# A minibinder on a loop-rich surface of a Niveispirillum histidine kinase

The binder covers a surface of a histidine kinase from Niveispirillum sp. SYP-B3756 that is built around a long loop, where acidic side chains are interspersed with hydrophobic ones. A short helical stretch and several strand residues border this loop. The binder is an 87-residue miniprotein that meets the site mainly with its first two helices.

Target sequence: MRASLLTVLTVGSLLWAGQPALAAEGNATRDEAVAMVQRAAKHLASAGQEKAFTDFSTKGGSFSDRDLYVVVYDLNGKCLAHGANEKLIGKDLIDAEDIDGKLYIKERMDMAKTNKSFWQEYKFTNPTSKKVEPKEMYCQVESNLAVCAGIYKK

Starting binder sequence: GPSEAQKKELREQLMIVIQATLVEMDKSNPARRRLKEINTMIIRKKKTPAQRLEGLNMLEALIPELAPYMTPEDLAKMKELIALLKQ

This is the structural model for those sequences.
């Protein structure tokens, strides 16, 4: 269902004041990733690191939507939060490679040192399909941390 | 034995296990550097079947030095993937 439920009244049963909550289908979009990162960065700034990292790392929480999840890295490549794989939290990933040998964490940290926000392409496991797929990651730097969320390309 | 498309998927699975192992290993451990080199020999696109087989043999020989950094499940998966990829 779309936001176009503007006129929907039958006598006595359709006086809903709010919009229906619509389940999003399919892969997350680029705009959805940007919105998630912006919301995550604000949350990090307002709630502090401990609560924010816990919230970002909670599967099915408010920072998880289909194949979209939040990750946070410090600028040295240490993973501080990960919405899809908790095993990475606390690990130094600076020399991690994707399937093609791309040092995608080093690239991310290099970009984060000179850009407030950016898009990055690499390959990574899609938590929904469980396969290695092309990915576009949007990152925003908040408090010298890279706050990121990405979409999987078809 | 597995098709080339199936071998590509098996190599993707193997890369995941190798990366998980590398994350746990101390950067000063010489076996970690060897594992990175072996990963390149097996996984990268521009490798011949002979180069990949050499890498698989080296990986199998390295397992005793990797095992302390692996879960039993990952260790079993690595051995299974090596066997399948050598077919």
């Amino acid at each position: 269902m779309r936001a176009s439920l503007l006129t929907v009244l039958t006598v006595g049963s359709l006086l809903w004041a709010g919009q229906p909550a619509l389940a999003a289908e399919g892969n997350a979009t680029r705009d959805e990733a940007v919105a998630m990162v912006q919301r995550a960065a604000k949350h990090l700034a307002s709630a502090g690191q401990e609560k924010a990292f816990t919230d970002f790392s909670t599967k099915g929480g408010s920072f998880s939507d289909r194949d979209l999840y939040v990750v946070v890295y410090d600028l040295n490549g240490k993973c501080l939060a990960h919405g899809a794989n908790e095993k990475l939290i606390g690990k130094d990933l600076i020399d991690a490679e994707d399937i093609d040998g791309k040092l995608y964490i080093k690239e991310r940290m290099d970009m984060a040192k000179t850009n407030k926000s950016f898009w990055q392409e690499y390959k990574f496991t899609n938590p929904t399909s469980k396969k290695v797929e092309p990915k576009e990651m949007y990152c925003q730097v908040e408090s010298n941390l890279a706050v990121c969320a990405g979409i999987y390309k078809k | 034995g597995p098709s080339e498309a199936q071998k590509k998927e098996l190599r993707e699975q193997l890369m995941i296990v190798i990366q998980a192992t590398l994350v746990e290993m101390d950067k000063s451990n010489p076996a970690r550097r060897r594992l990175k080199e072996i990963n390149t020999m097996i996984i990268r696109k521009k490798k011949t079947p002979a180069q990949r087989l050499e890498g698989l043999n080296m990986l199998e020989a390295l397992i005793p030095e990797l095992a302390p950094y692996m879960t039993p499940e990952d260790l079993a998966k690595m051995k299974e993937l090596i066997a399948l990829l050598k077919q």

All structures here are computed, and every effect reflects how a model rates the predicted interface, with nothing measured. Each mutant is made from the baseline, the best design up to that point, and compared with it. Substitutions always refer to the binder.

## Helix 1 at the strands, and the binder's loops

For p.Ile16Lys, the predicted effect is strongly negative. In the starting design, Ile16 on binder helix 1 only grazes the target's strand residues Thr125 and Val132. With lysine there, the binder cannot be placed reliably, so there are no new contacts to examine. A charged amine may be poorly tolerated beside these small, uncharged side chains, even though the original contact is light.

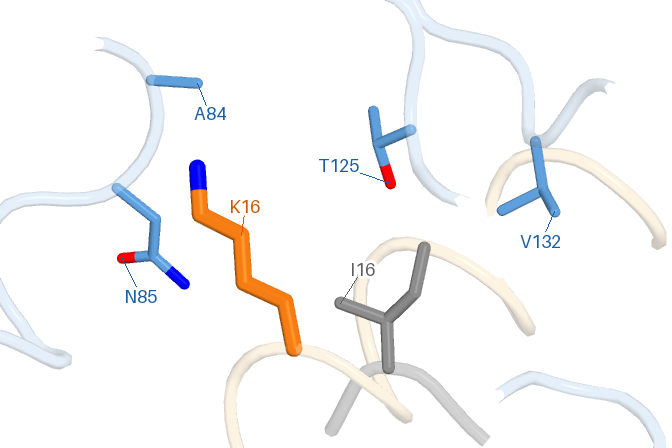
Close-up of p.Ile16Lys, with the old side chain in gray, the new one in orange, and target Ala84, Asn85, Thr125 and Val132 in blue. Here and below, any dashes link polar atoms that lie close in one sampled model; the text goes by what most predictions agree on, which may be fewer bonds.

The mutant p.Lys46Gly is predicted to improve binding and becomes the baseline. Position 46 lies in the loop after binder helix 2, and neither lysine nor glycine keeps a contact with the target. Elsewhere, binder Ile16 now rests against target Thr125. Glycine may let the loop relax and the helices settle differently, but local contacts do not explain the gain.

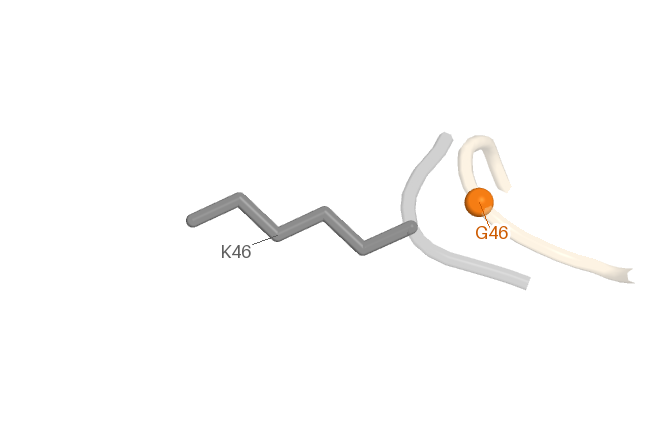
Close-up of p.Lys46Gly, with no target residue near enough to be drawn.

With p.Lys27Pro, predicted affinity is lower. In the baseline, Lys27, in the loop after binder helix 1, lies against target Asp92 and forms a salt bridge with target Asp95. Proline keeps neither interaction, and binder Arg44 also loses its contact with target Gly101. Position 27 seems to need a side chain that reaches the target loop, and proline may additionally constrain the backbone.

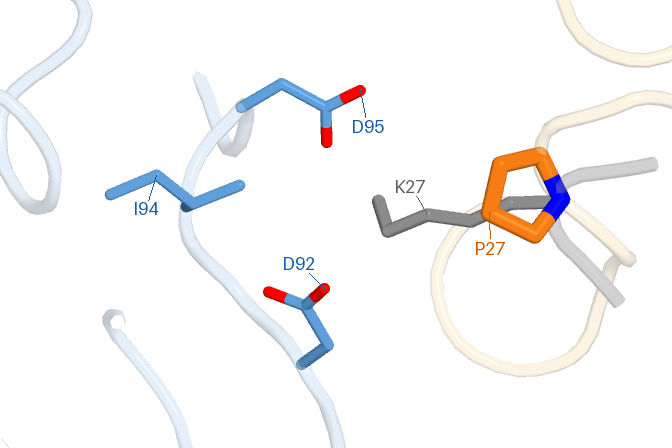
The p.Lys27Pro substitution beside target Asp92, Ile94 and Asp95.

## Helices 1 and 2 along the acidic loop

The double mutant p.Glu24Pro + p.Arg32Gln gives a large predicted loss. Glu24 on binder helix 1 pairs with target Lys91, and Arg32 on binder helix 2 pairs with target Asp95. The mutant lacks both charges and has no well-defined position on the target. Proline can also disrupt a helix, since it has no backbone amide hydrogen to donate. The share of each substitution cannot be separated.

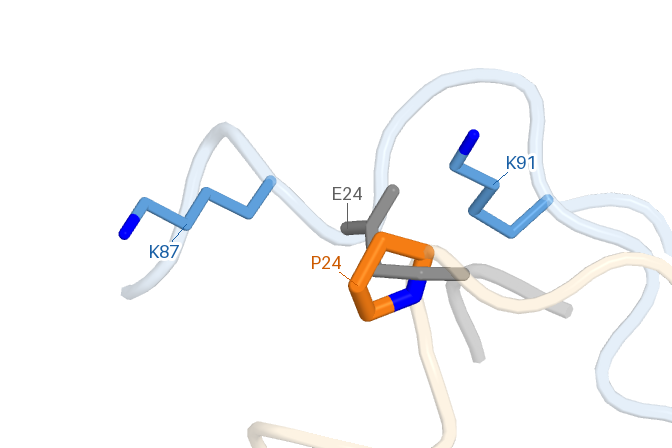
The p.Glu24Pro substitution with target Lys87 and Lys91.

The substitution p.Ile43Ala is expected to hurt. Ile43 on binder helix 2 sits against target Ile99, which alanine scarcely reaches, and the contact between binder Arg44 and target Gly101 disappears too. The likely cost is reduced hydrophobic burial, as a methyl group covers much less of the target's isoleucine.

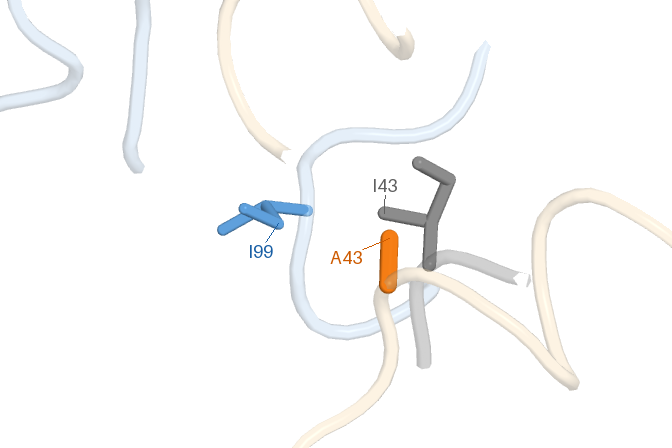
The p.Ile43Ala substitution next to target Ile99.

For p.Glu24Ile, the predicted effect is negative. The binder gives up its salt bridge to target Lys91, and isoleucine finds no lasting partner. A new contact between binder Gln13 and target Lys130 does not make up the difference. Because isoleucine is far more compatible with a helix than proline, this result suggests that the negative charge at position 24 matters in its own right.

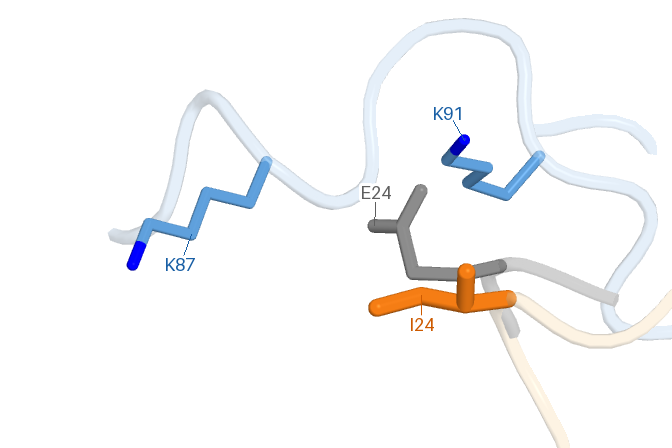
The p.Glu24Ile substitution with target Lys87 and Lys91.

The mutant p.Val23Gln is predicted to impair binding severely. Val23 on binder helix 1 nestles among target Leu88, Lys91 and Leu93, whereas the glutamine version yields no trustworthy complex. The leucines and the hydrocarbon stem of the lysine offer a greasy patch, where a polar amide would probably shed water without finding replacement hydrogen bonds.

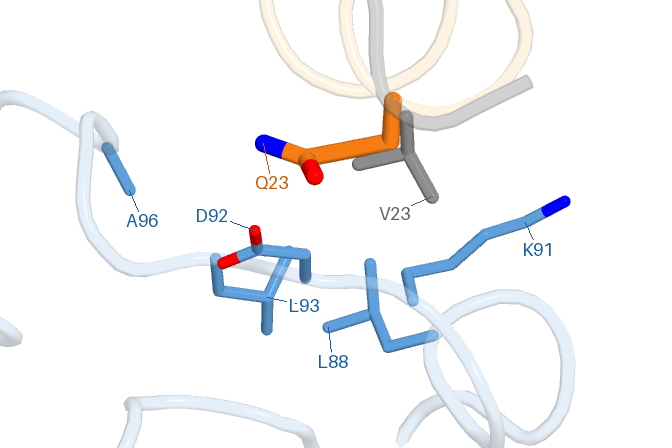
The p.Val23Gln substitution among target Leu88, Lys91, Asp92, Leu93 and Ala96.

Together, p.Val23Leu + p.Lys27Ala bring a predicted loss. Binder Leu23 still touches target Leu88, Lys91 and Leu93, while binder Ala27 loses the lysine's contacts with target Asp92 and Asp95. The shortened side chain at 27 is a plausible cause, in keeping with the proline result. Leucine is not tested alone, however, so a poorer fit at 23 remains possible.

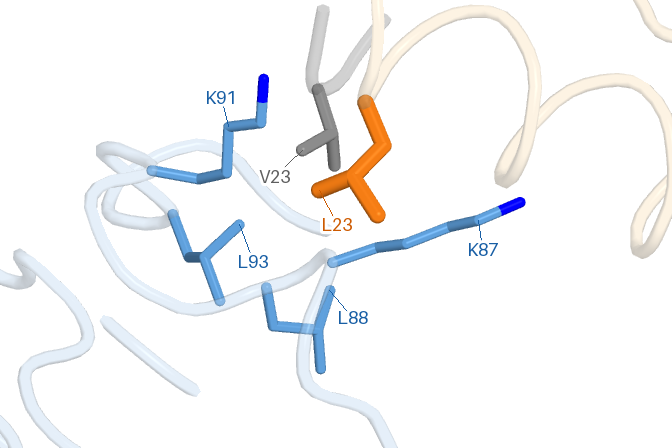
The p.Val23Leu substitution with target Lys87, Leu88, Lys91 and Leu93.

With p.Gln19Arg, predicted affinity is much lower. Gln19 on binder helix 1 just brushes target Ala96 and Glu97, and the arginine mutant cannot be positioned with confidence. A positive charge might seem suited to an acidic loop, and the light original contacts do not account for the result. One possibility is that arginine is too bulky for the space between helix and target.

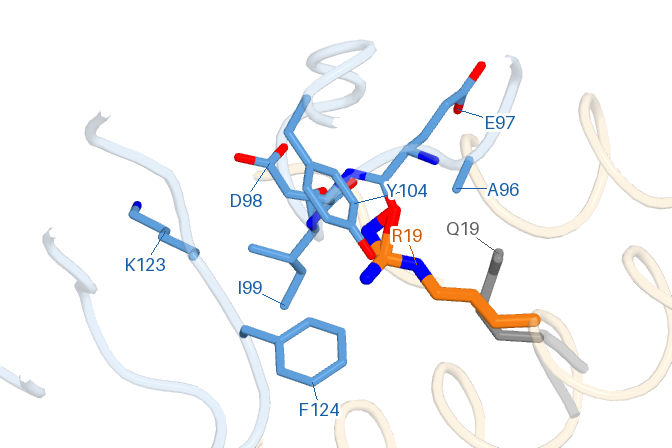
The p.Gln19Arg substitution with target Ala96, Glu97, Asp98, Ile99, Tyr104, Lys123 and Phe124.

The charge reversal p.Lys36Glu is expected to hurt badly. Lys36 on binder helix 2 leans on target Asp95 and forms a salt bridge with it. With glutamate, no dependable binding arrangement emerges. The simplest reading is that attraction turns into repulsion from the target's carboxylate.

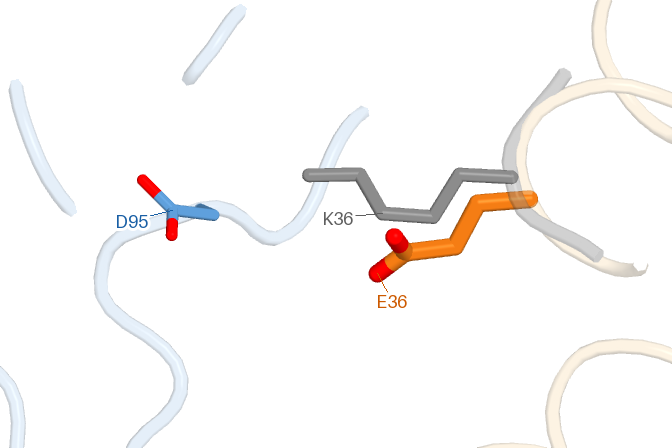
The p.Lys36Glu substitution beside target Asp95.

## The binder's periphery and connecting loops

The mutant p.Thr71Met leaves predicted affinity essentially unchanged and is not carried forward. Thr71 sits in a binder loop with no persistent target contact, and the longer methionine only skims target Lys87. Such a glancing touch probably buries too little surface to matter. The baseline still carries p.Lys46Gly alone.

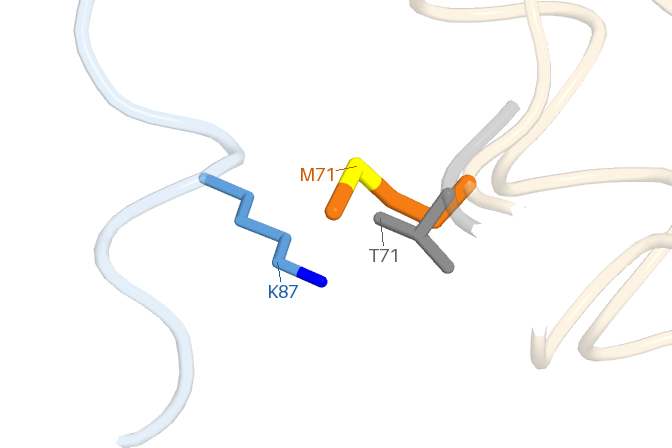
The p.Thr71Met substitution near target Lys87.

For p.Lys27Phe + p.Met58Arg, the predicted effect is positive, and both substitutions join the baseline. Binder Phe27 gives up the salt bridge but spreads its ring over target Asp92, Ile94 and Asp95. Position 58, on binder helix 3, holds no stable target contact as either residue.

Meanwhile, binder Lys36 gains a hydrogen bond to the backbone of target Asp95 and a salt bridge with target Glu97, and binder Arg44 slips off target Gly101. Broad packing at 27 may be able to replace charge pairing, which would fit the losses seen with proline and alanine. Neither substitution is isolated, so an indirect contribution from binder Arg58 cannot be excluded.

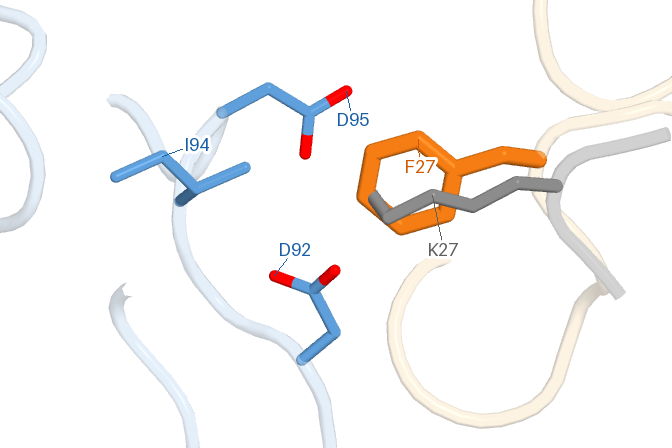
The p.Lys27Phe substitution with target Asp92, Ile94 and Asp95.

## The target's strands and the region around Ile99

Repeated on this baseline, p.Ile16Lys again produces a large predicted loss. Binder Ile16 rests on target Thr125, while lysine makes no consistent contact with the target. The same outcome in two backgrounds supports the inference that this spot favors a nonpolar side chain over a positive charge.

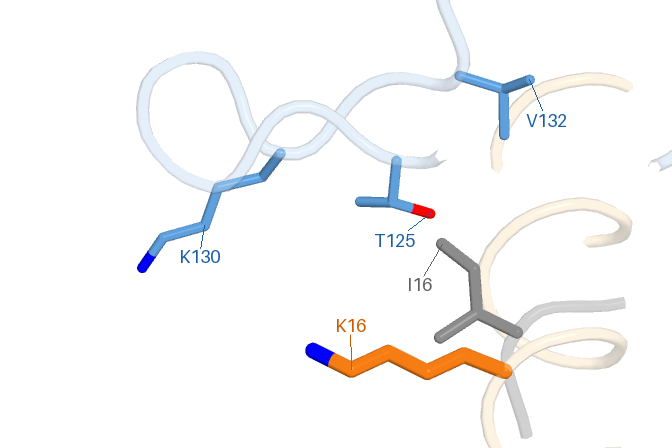
The p.Ile16Lys substitution with target Thr125, Lys130 and Val132.

The pair p.Arg44Tyr + p.Lys45His is predicted to impair binding sharply. In the loop after helix 2, binder Arg44 forms a salt bridge with target Glu97 and lies against target Asp100, while binder Lys45 sits near the like charge of target Lys123. The mutant's placement is too uncertain to read contacts from. Losing the arginine may outweigh any relief of repulsion at 45, although the effects of the two substitutions are confounded.

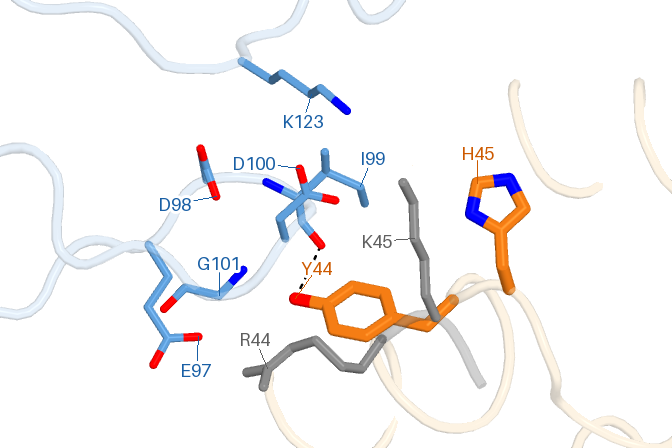
The p.Arg44Tyr + p.Lys45His substitutions with target Glu97, Asp98, Ile99, Asp100, Gly101 and Lys123.

With p.Met15Tyr, predicted affinity is higher, and the mutant becomes the baseline. Met15 on binder helix 1 contacts only target Ile99. Tyrosine keeps that contact, extends it to target Asp98 and Val132, and hydrogen bonds to the backbone of target Glu97 and Ile99. Binder Arg44 also regains its contact with target Gly101. Tyrosine appears to suit the mixed chemistry here, offering a ring for the hydrophobic side chains and a hydroxyl for the loop's exposed backbone.

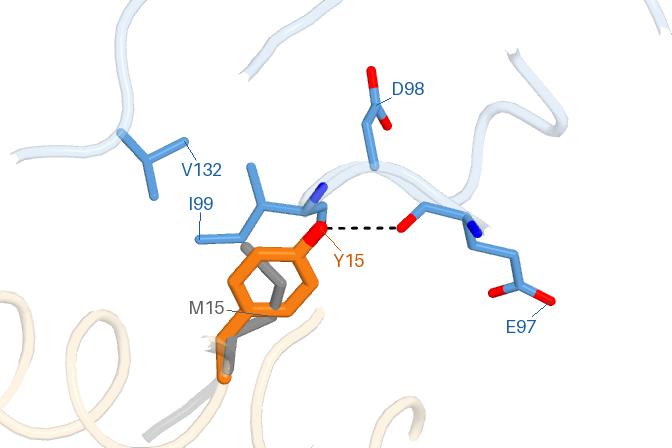
The p.Met15Tyr substitution with target Glu97, Asp98, Ile99 and Val132.

## The whole interface

The best design overall is p.Met15Tyr + p.Lys27Phe + p.Lys46Gly + p.Met58Arg. Its predicted binding is far better than that of the starting design, and its interface is modelled with confidence.

Final binder sequence: GPSEAQKKELREQLYIVIQATLVEMDFSNPARRRLKEINTMIIRKGKTPAQRLEGLNRLEALIPELAPYMTPEDLAKMKELIALLKQ

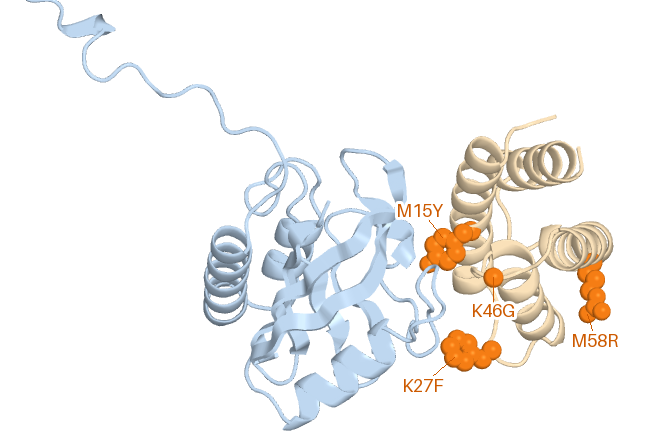
The whole final complex, with the target in pale blue, the binder in pale orange, and side chains that differ from the start as orange spheres.

The predictions favor a binder that covers the hydrophobic residues in and around the target loop. This means a nonpolar residue such as valine at binder position 23 against target Leu88 and Leu93, isoleucine at 43 against target Ile99, and isoleucine at 16 beside the strands, where it finally rests on target Val132. Aromatic side chains are favored where they can lie along the loop: tyrosine at 15, with its hydrogen bonds to the target backbone, and probably phenylalanine at 27. Glycine is preferred to lysine at binder position 46, apparently for indirect reasons.

Around this packing, the predictions favor complementary charges. Binder Arg32, Lys36 and Arg44 meet target Asp95 and Glu97, and binder Glu24 meets target Lys91, with single substitutions supporting the roles of 24 and 36. Binder Glu9 pairs with target Lys131 and binder Glu12 hydrogen bonds to the backbone of target Val132, though neither position is tested.

On the binder, the predictions argue against lysine at 16, arginine at 19, a polar amide at 23, and side chains too short to engage the target at 27 or 43. They also disfavor removing or reversing the charges at 24 and 36, and probably those at 32 and 44.